The target is ketohydroxyglutarate aldolase from Actinokineospora: MSEDPVERVLVVLADSGLARLPEVVAGLEAAGLRVDEVLDSVGVISGAVAVDAVSALAEVDGVEAIEPITTFQLPEPGSDVQ

The starting antibody Fv, with VH and VL each numbered sequentially: VH: QVQLTESGPGLVAPSQSLSITCTVSGFSLENDMVHWVRQPPGKGLEWLVVILSDGDKEYNSALKSRLSISKDNSKSQVFLKMNSLQTDDTAMYYCARGFSMDYWGQGTTLTVSS VL: DIELTQSPATLSVTPGDSVSLSCRASQSVDAWLHWYQQKSHESPRLLIKYASTLESGIPSRFSGSGSGTDFTLSINSVETEDFGMYFCQQTLEYPRTFGGGTKLEIK

Predicted structure:
């Protein structure tokens, strides 16, 4: 009932992943990542993924680590408008 | 199943403003970006604007002074507004999801005519 | 802005022929190039992403190749449902830009 919980993540690439960045991005998408930005100069990809699929992202060849994106903003009461 | 559906006024007089809505289903606007793209009759595709999952926005610089984009995550709706319409703004307007635009709506026609 | 130039503008073929469509970028887009099909009176449909990755549900007769500035969409043994417009699009930078399209039509 309670969840398709989703987490925003940074995907940190190994050097081998940077050499093959488009293949890594395609593999991450196949594992469930919805890509926001590809920051190749710093070797990270940002996006959103279901919490239960995070381990699948870590198994994609070329991925060094998966880090959560944490915000310190409290939700505005009753607002989902942006 | 991922779906996007555009709705708009159809016919608008020059100098007026356009408001069109993209209603999405099968995904959350908090988790993915949505683009607006237009296509004049018989012509190619022109990218207009995107709203990212976190609410950040990027605009086609040639049109930025006339465009605004917003969304309501709880209603699964993305809104495009365009001011100062002219006849060359006549086009099919599409919304599309994702970094690679993997899903598109069916489009809504805008005709700008006296 | 990154300009994408597609050639030829029109390609007339008989079903069963194999064809290649060209997209050239005004500067390197690495592999951040995608291909779309648009049939008459329809919205665009993603075929190939990241230069060479076939989108799920797309027939294997479609393939993409290239990197940098020169990209090719290939259709092996064109079928009657393949006639229509083909566009390339880059996502290296903003603004996103599309090529002018190649029309694939029956000879």
């Amino acid at each position: 009932m309670s969840e398709d919980p989703v987490e925003r993540v940074l995907v940190v690439l190994a050097d081998s992943g940077l050499a093959r960045l488009p293949e890594v991005v395609a593999g991450l998408e196949a594992a469930g990542l919805r890509v926001d930005e590809v920051l190749d100069s710093v070797g990270v990809i940002s996006g959103a993924v279901a919490v239960d699929a995070v381990s699948a992202l870590a198994e994609v060849d070329g991925v060094e680590a998966i880090e959560p994106i944490t915000t310190f903003q409290l939700p505005e009461p009753g607002s989902d408008v942006q | 199943q991922v779906q996007l559906t555009e709705s708009g006024p159809g016919l608008v007089a020059p100098s007026q403003s356009l408001s069109i809505t993209c209603t999405v289903s099968g995904f959350s606007l908090e988790n993915d970006m949505v683009h607006w793209v237009r296509q004049p009759p018989g012509k190619g595709l022109e990218w207009l604007v995107v709203i990212l999952s976190d609410g950040d926005k990027e605009y086609n610089s040639a049109l930025k002074s006339r465009l605004s984009i917003s969304k309501d995550n709880s209603k699964s709706q993305v809104f495009l507004k365009m001011n100062s319409l002219q006849t060359d703004d006549t086009a099919m307007y599409y919304c599309a999801r994702g970094f690679s635009m993997d899903y598109w709506g069916q489009g809504t026609t805008l005709t700008v005519s006296s | 802005d990154i300009e994408l130039t597609q050639s030829p503008a029109t390609l007339s073929v008989t079903p069963g022929d194999s064809v290649s469509l060209s997209c050239r970028a005004s500067q390197s887009v690495d592999a951040w190039l995608h291909w779309y099909q648009q049939k008459s009176h329809e919205s665009p449909r993603l075929l190939i992403k990241y230069a060479s990755t076939l989108e799920s549900g797309i027939p294997s007769r479609f393939s993409g190749s290239g990197s940098g500035t020169d990209f090719t969409l290939s259709i092996n043994s064109v079928e009657t449902e393949d006639f229509g417009m083909y566009f390339c699009q880059q996502t290296l930078e903003y603004p996103r830009t599309f090529g002018g399209g190649t029309k694939l039509e029956i000879k």

All structures and binding outcomes described here are computed predictions, not experimental measurements.

Design 1 combines VH F99N, which replaces a CDR-H3 ring lying against target V35 and V38, with VL Y50W, which replaces a CDR-L2 tyrosine that contacts target V25 and A26 and hydrogen-bonds to E29. The result is a large predicted loss. No reliable pose emerges. A small amide may cover the valines poorly, or the indole may not fit against the target helix, but the two effects cannot be separated.

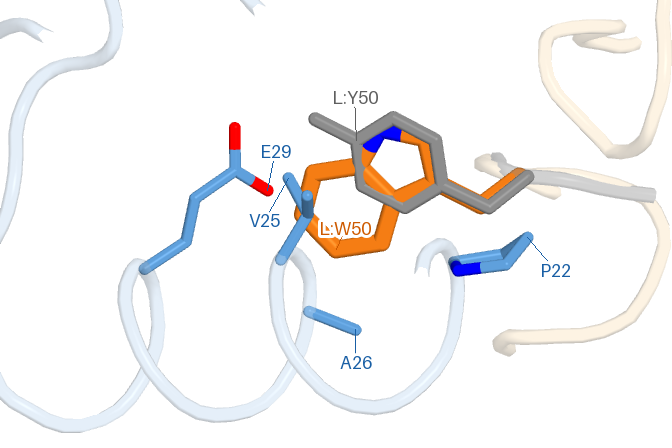
VL Y50W, overlaid on the parent pose near target P22, V25, A26 and E29, with the old side chain gray, the new one orange and target residues blue. Throughout, dashed lines are the polar contacts of just the one model drawn; the text counts only contacts that most of the models share.

Design 2 pairs VH D32S with VL R96M. In the parent sequence, VH D32 in CDR-H1 forms a salt bridge with target R34, while VL R96 has no stable target contact. This design is far less likely to bind, by the model, and cannot be placed with confidence. Serine cannot supply the charge that pairs with R34, which is a plausible cause, although the VL mutation may contribute.

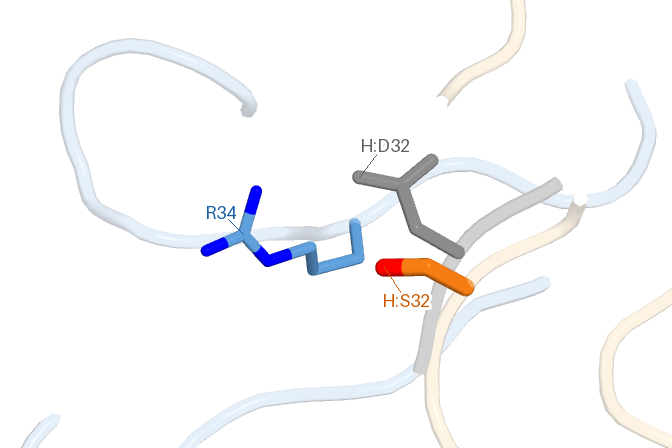
VH D32S beside target R34.

Design 3 carries VH D56Y, at a CDR-H2 position with no persistent contact with the target. The predicted effect is strongly negative, and the complex has no well-defined pose. Direct contacts do not explain this result.

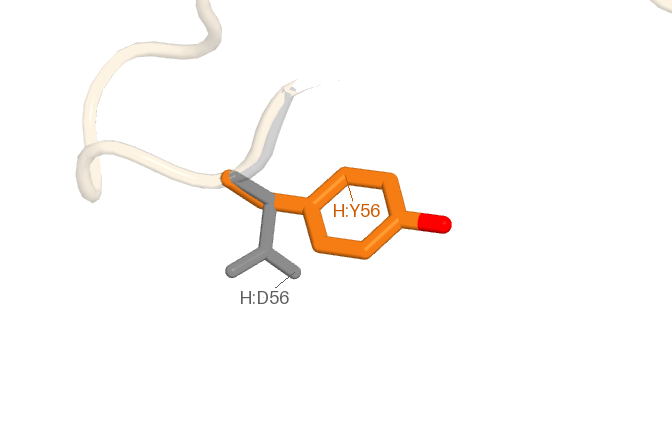
VH D56Y, overlaid on the parent pose, with no target residue close enough to draw.

In design 4, VH G55E changes a glycine that grazes target Q82, and VH F99H changes the ring resting on target V35 and V38. The pair underperforms in silico by a wide margin. VH E55 finds no steady partner, VH H99 only brushes V35, and the backbone hydrogen bonds linking VH D54 and K71 to target Q82 disappear. Poorer hydrophobic packing and a disturbed hold on the target's C-terminal tail could each be responsible.

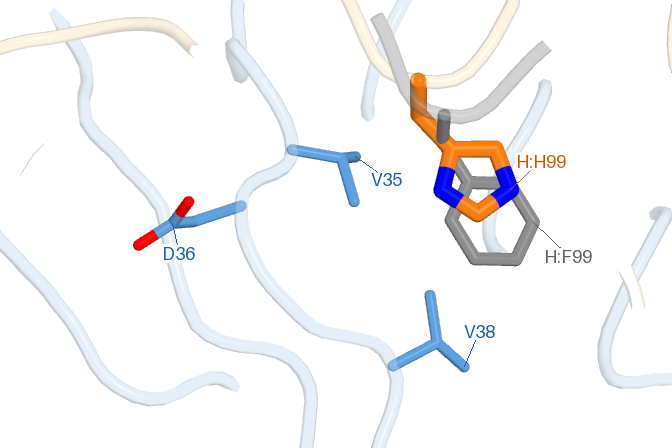
VH F99H with target V35, D36 and V38.

Design 5 makes the mutation VH E30D, shortening a CDR-H1 residue that has a backbone hydrogen bond with target R8 and lies near the like-charged D80. It is predicted to weaken binding. The pose shifts, VH D30 makes only marginal contact with target D15, and VH D54 and K71 lose their backbone bonds to target Q82. Since the charge is unchanged, side-chain length or loop geometry seems to matter here.

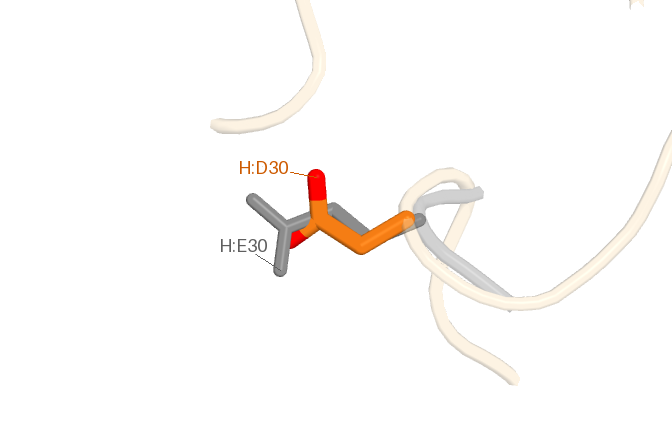
VH E30D, with the parent overlaid on the new pose and no target residue close enough to draw.

Design 6, VL Y50F, removes the hydroxyl from the tyrosine that sits on target V25 and A26 and hydrogen-bonds to E29. Predicted binding is essentially unchanged, and the parent sequence is retained. The pose is different, however, with VL F50 against target V38 and D40. The hydroxyl may help select the original orientation, so this tie does not show that it is dispensable there.

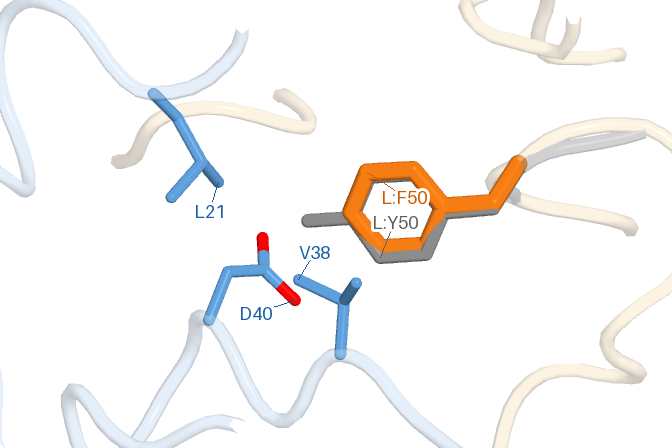
VL Y50F near target L21, V38 and D40, with the parent overlaid on the new pose.

Design 7 joins VH E30Q, at the residue backbone-bonded to target R8, with VH F99K, at the ring covering target V35 and V38. Together they give a predicted loss. VH Q30 scarcely reaches R8, and VH K99 only skims the valines. Any relief of repulsion from target D80 is apparently outweighed, perhaps because lysine is a poor match for a nonpolar patch.

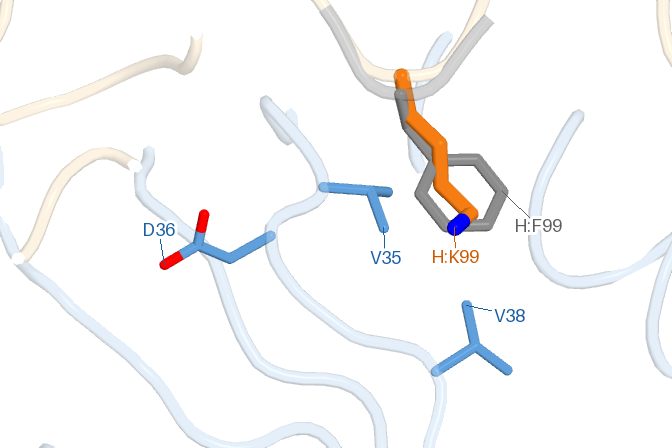
VH F99K with target V35, D36 and V38.

Design 8 exchanges two aromatics for aliphatic residues through VL W32V and VL Y50L. The CDR-L1 tryptophan spans target L21, P22, V25 and V38, and the tyrosine meets target V25, A26 and E29. By the model, binding becomes much less likely. No dependable pose is found, possibly because the smaller side chains leave too much of the helix uncovered.

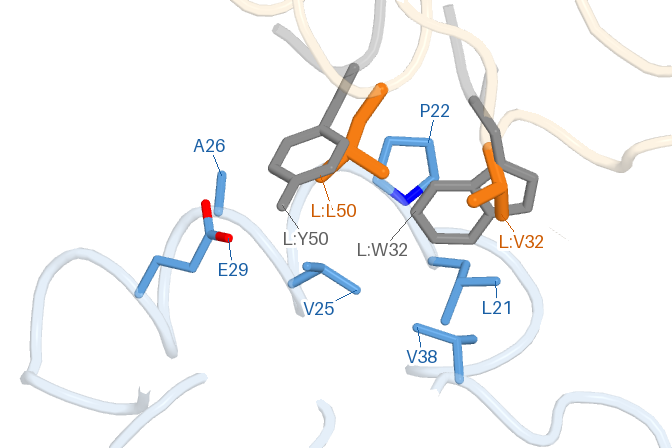
VL W32V and Y50L with target L21, P22, V25, A26, E29 and V38.

In design 9, VH D102E lengthens a CDR-H3 acid that forms a salt bridge with target R34. The predicted effect is negative. The Fv adopts a different pose, which puts VH E102 near the like-charged target D40. The original bridge probably depends on the reach of aspartate as well as its charge.

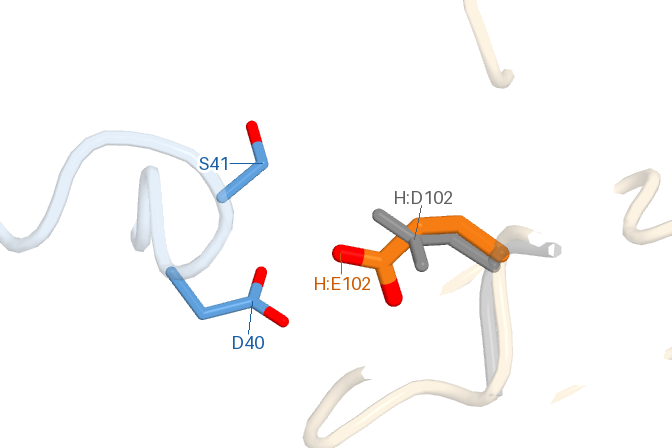
VH D102E near target D40 and S41, with the parent overlaid on the new pose.

Design 10 introduces VH M33Q in CDR-H1, where methionine lies against target D36. It outperforms the parent sequence in silico and takes its place. VH Q33 hydrogen-bonds to the backbone of target V35 and D36 and to the D36 side chain. VH L52 gains contact with target E37 and VH S53 a backbone bond with D36, while VH N31 loses target A48 and VL T53 eases off target A26. An amide likely suits this strand because it satisfies polar groups that methionine can only cover.

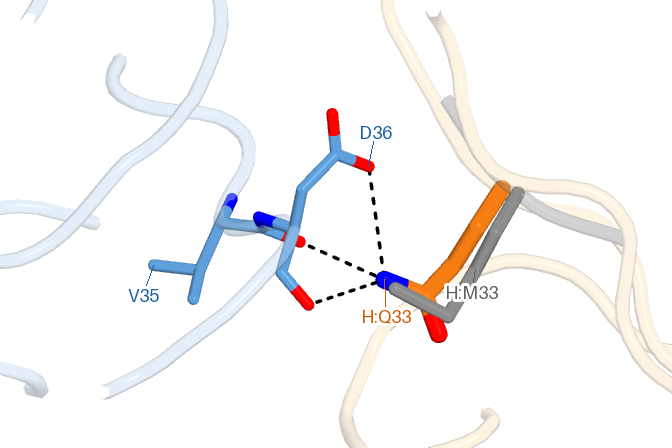
VH M33Q with target V35 and D36.

Design 11 applies VH S53H to a CDR-H2 serine that hydrogen-bonds to target R8 and D36. The mutation is predicted to weaken binding sharply, and no trustworthy pose results. An imidazole is probably too large to reproduce the short hydroxyl's bonds between these residues.

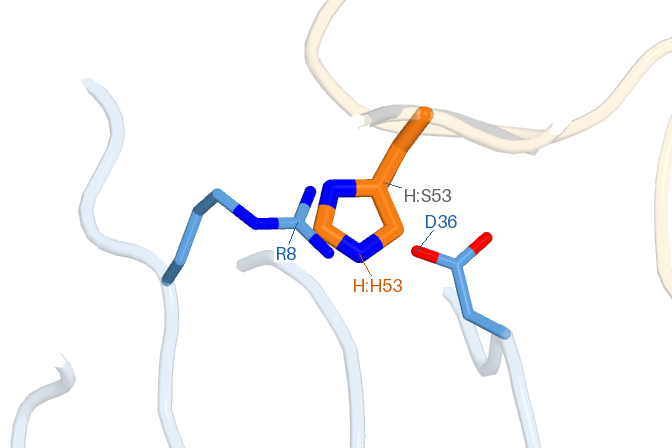
VH S53H, overlaid on the parent pose near target R8 and D36.

Design 12 contains VH D32E, at the salt bridge with target R34, and VH D54N, at a residue that touches target R8 and has a backbone bond with Q82. It is less likely to bind, by the model. Both new residues keep these interactions, and VL W32 adds a hydrogen bond to target D40, so the contacts offer no clear explanation. Removal of a negative charge beside R8 is one possibility.

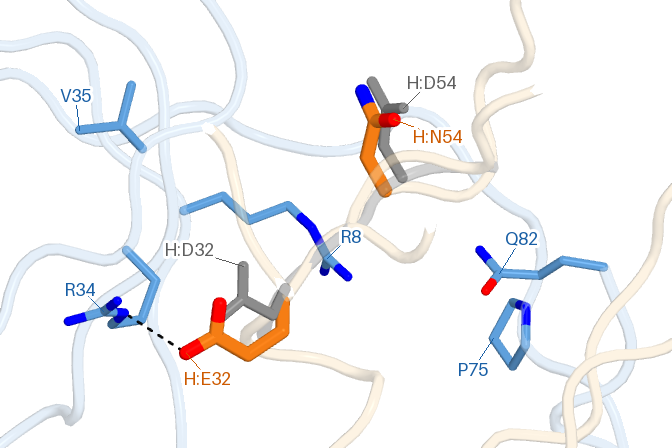
VH D32E and D54N with target R8, R34, V35, P75 and Q82.

In design 13, VH G98L adds a side chain to a CDR-H3 glycine in faint contact with target R34. A large predicted loss follows. VH L98 presses against R34, and the salt bridge from VH D102 to that arginine is lost. The leucine appears to crowd the charge pair, though the loop may also need the flexibility of glycine.

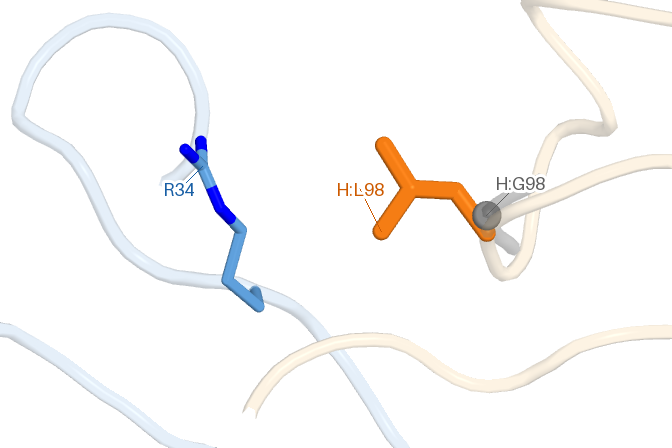
VH G98L beside target R34.

Design 14, VH L52A, trims the CDR-H2 leucine that leans on target E37. It underperforms the parent sequence in silico. The alanine has no lasting target contact and the pose is different, suggesting that the bulk of leucine helps seat the loop against the strand.

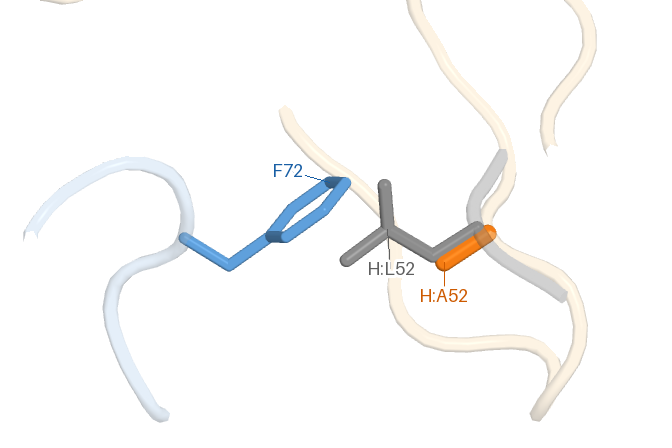
VH L52A near target F72, with the parent overlaid on the new pose.

Design 15 alters adjacent CDR-L2 positions with VL S52Y and VL T53I. The serine has no consistent target contact, and the threonine just reaches target A26. The predicted effect is positive, and both mutations are carried forward. VL Y52 lies on target P22 and E23 and hydrogen-bonds to E23, while VL I53 covers P22, E23 and A26. Nearby, VL Y50 trades A26 for P22 and VL W32 gains packing and a hydrogen bond with target D40, although VH Q33 loses its bond to the target D36 side chain. Broader coverage of the helix is the likely benefit, but neither mutation can be credited alone.

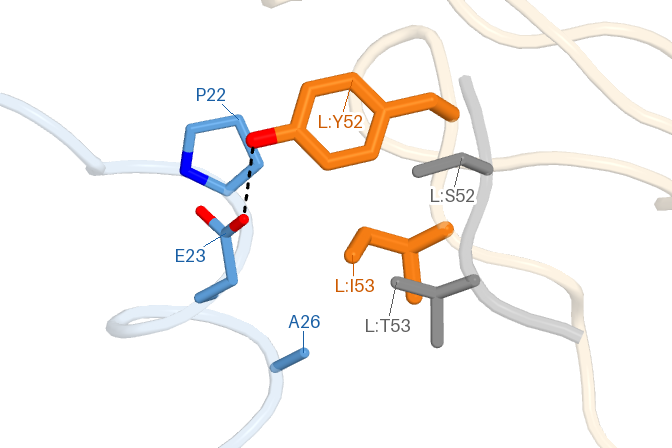
VL S52Y and T53I with target P22, E23 and A26.

In design 16, VH R97S removes a CDR-H3 positive charge close to target R34. The predicted effect is neutral, and the mutation is not kept. VH S97 hardly contacts R34 and VH S53 gains a hydrogen bond to target R8, but VL A31 loses target P22 and VL W32 loses target D40. These losses may offset any reduction in repulsion.

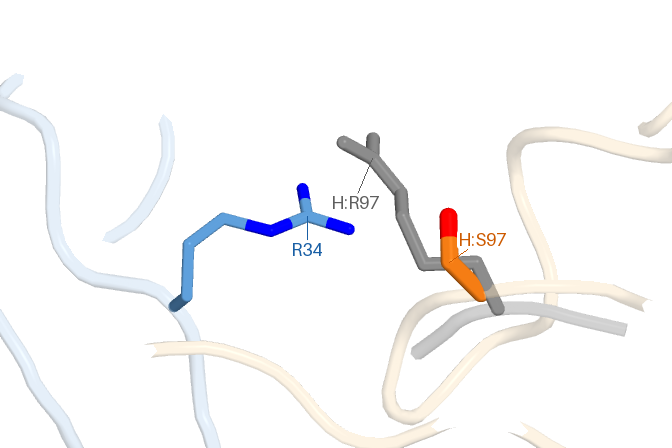
VH R97S beside target R34.

Design 17 places VH N31F in CDR-H1, where asparagine contacts target V6. It is predicted to strengthen binding and becomes the parent sequence. VH F31 extends across target D4, V6, A48, V49 and A50, and VH Q33 recovers its bond to the target D36 side chain. This largely nonpolar patch probably favors a broad ring over a small amide.

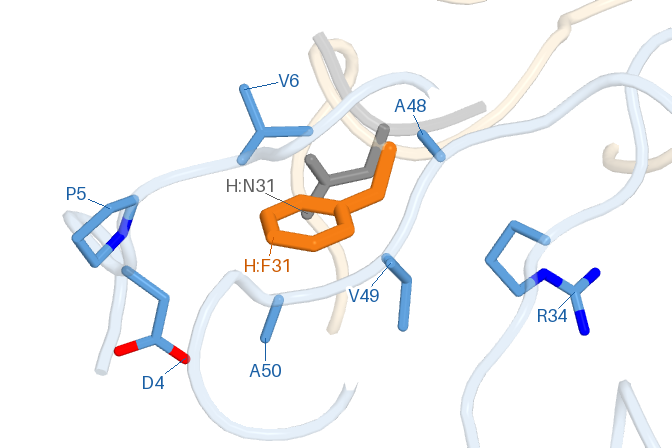
VH N31F with target D4, P5, V6, R34, A48, V49 and A50.

Design 18 makes the mutation VL W32Y, where tryptophan contacts target L21, V25, V38 and D40 and hydrogen-bonds to D40. It is about as likely to bind as the parent sequence, by the model, and tryptophan stays. VL Y32 loses V25 and the hydrogen bond but keeps the other contacts, while VL L92 comes against D40. A smaller aromatic seems able to do much of the same work.

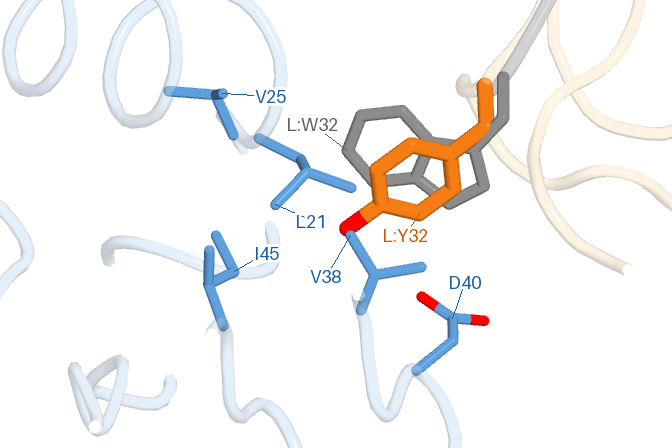
VL W32Y with target L21, V25, V38, D40 and I45.

The best overall is design 17, which carries VH N31F and M33Q with VL S52Y and T53I and far outperforms the starting Fv in silico: VH: QVQLTESGPGLVAPSQSLSITCTVSGFSLEFDQVHWVRQPPGKGLEWLVVILSDGDKEYNSALKSRLSISKDNSKSQVFLKMNSLQTDDTAMYYCARGFSMDYWGQGTTLTVSS VL: DIELTQSPATLSVTPGDSVSLSCRASQSVDAWLHWYQQKSHESPRLLIKYAYILESGIPSRFSGSGSGTDFTLSINSVETEDFGMYFCQQTLEYPRTFGGGTKLEIK

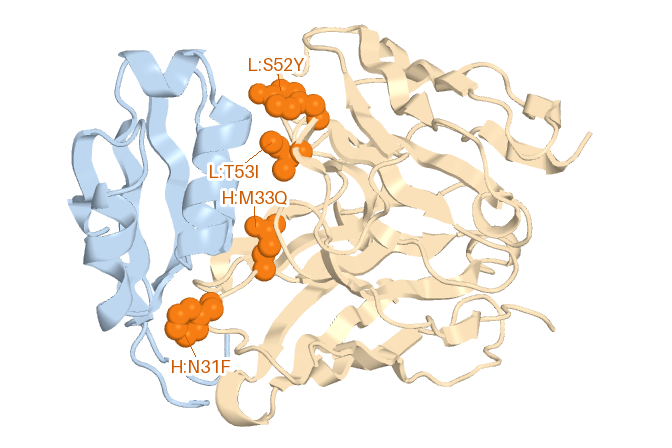
The final complex, with the target pale blue, the binder pale orange and side chains that differ from the start shown as orange spheres.

On the target's strands, the predictions favor closely fitted polar groups flanked by hydrophobic ones. VH Q33 bonds to the backbone of target V35 and D36, the small VH S53 links target R8 and D36, and aspartates at VH 32 and 102 pair with target R34, with VH G98 apparently leaving them room. Around them, VH F31 covers the patch formed by target V6 and A48 to A50, and VH L52 rests on target E37. VH F99 covers target V35 and V38 and appears worth keeping, although it is only ever replaced alongside another mutation.

On the target's helix, the predictions favor large aromatic or hydrophobic side chains: tryptophan or tyrosine at VL 32, an aromatic at VL 50, and the VL Y52 and I53 pair. The tyrosines at VL 50 and 52 also bond to target E29 and E23, respectively, and VL K49 forms a salt bridge with E29. The target's tail, D80 to Q82, is held by VH D54 and framework residues VH K71 to S74.

The predictions disfavor added bulk at VH 53 or 98, trimming VH L52, and removing the aromatics at VL 32 and 50 together. They also argue against assuming that a mutation is harmless because it preserves charge, as at VH 30 and 102, or because it lies outside the direct contacts, as at VH 56.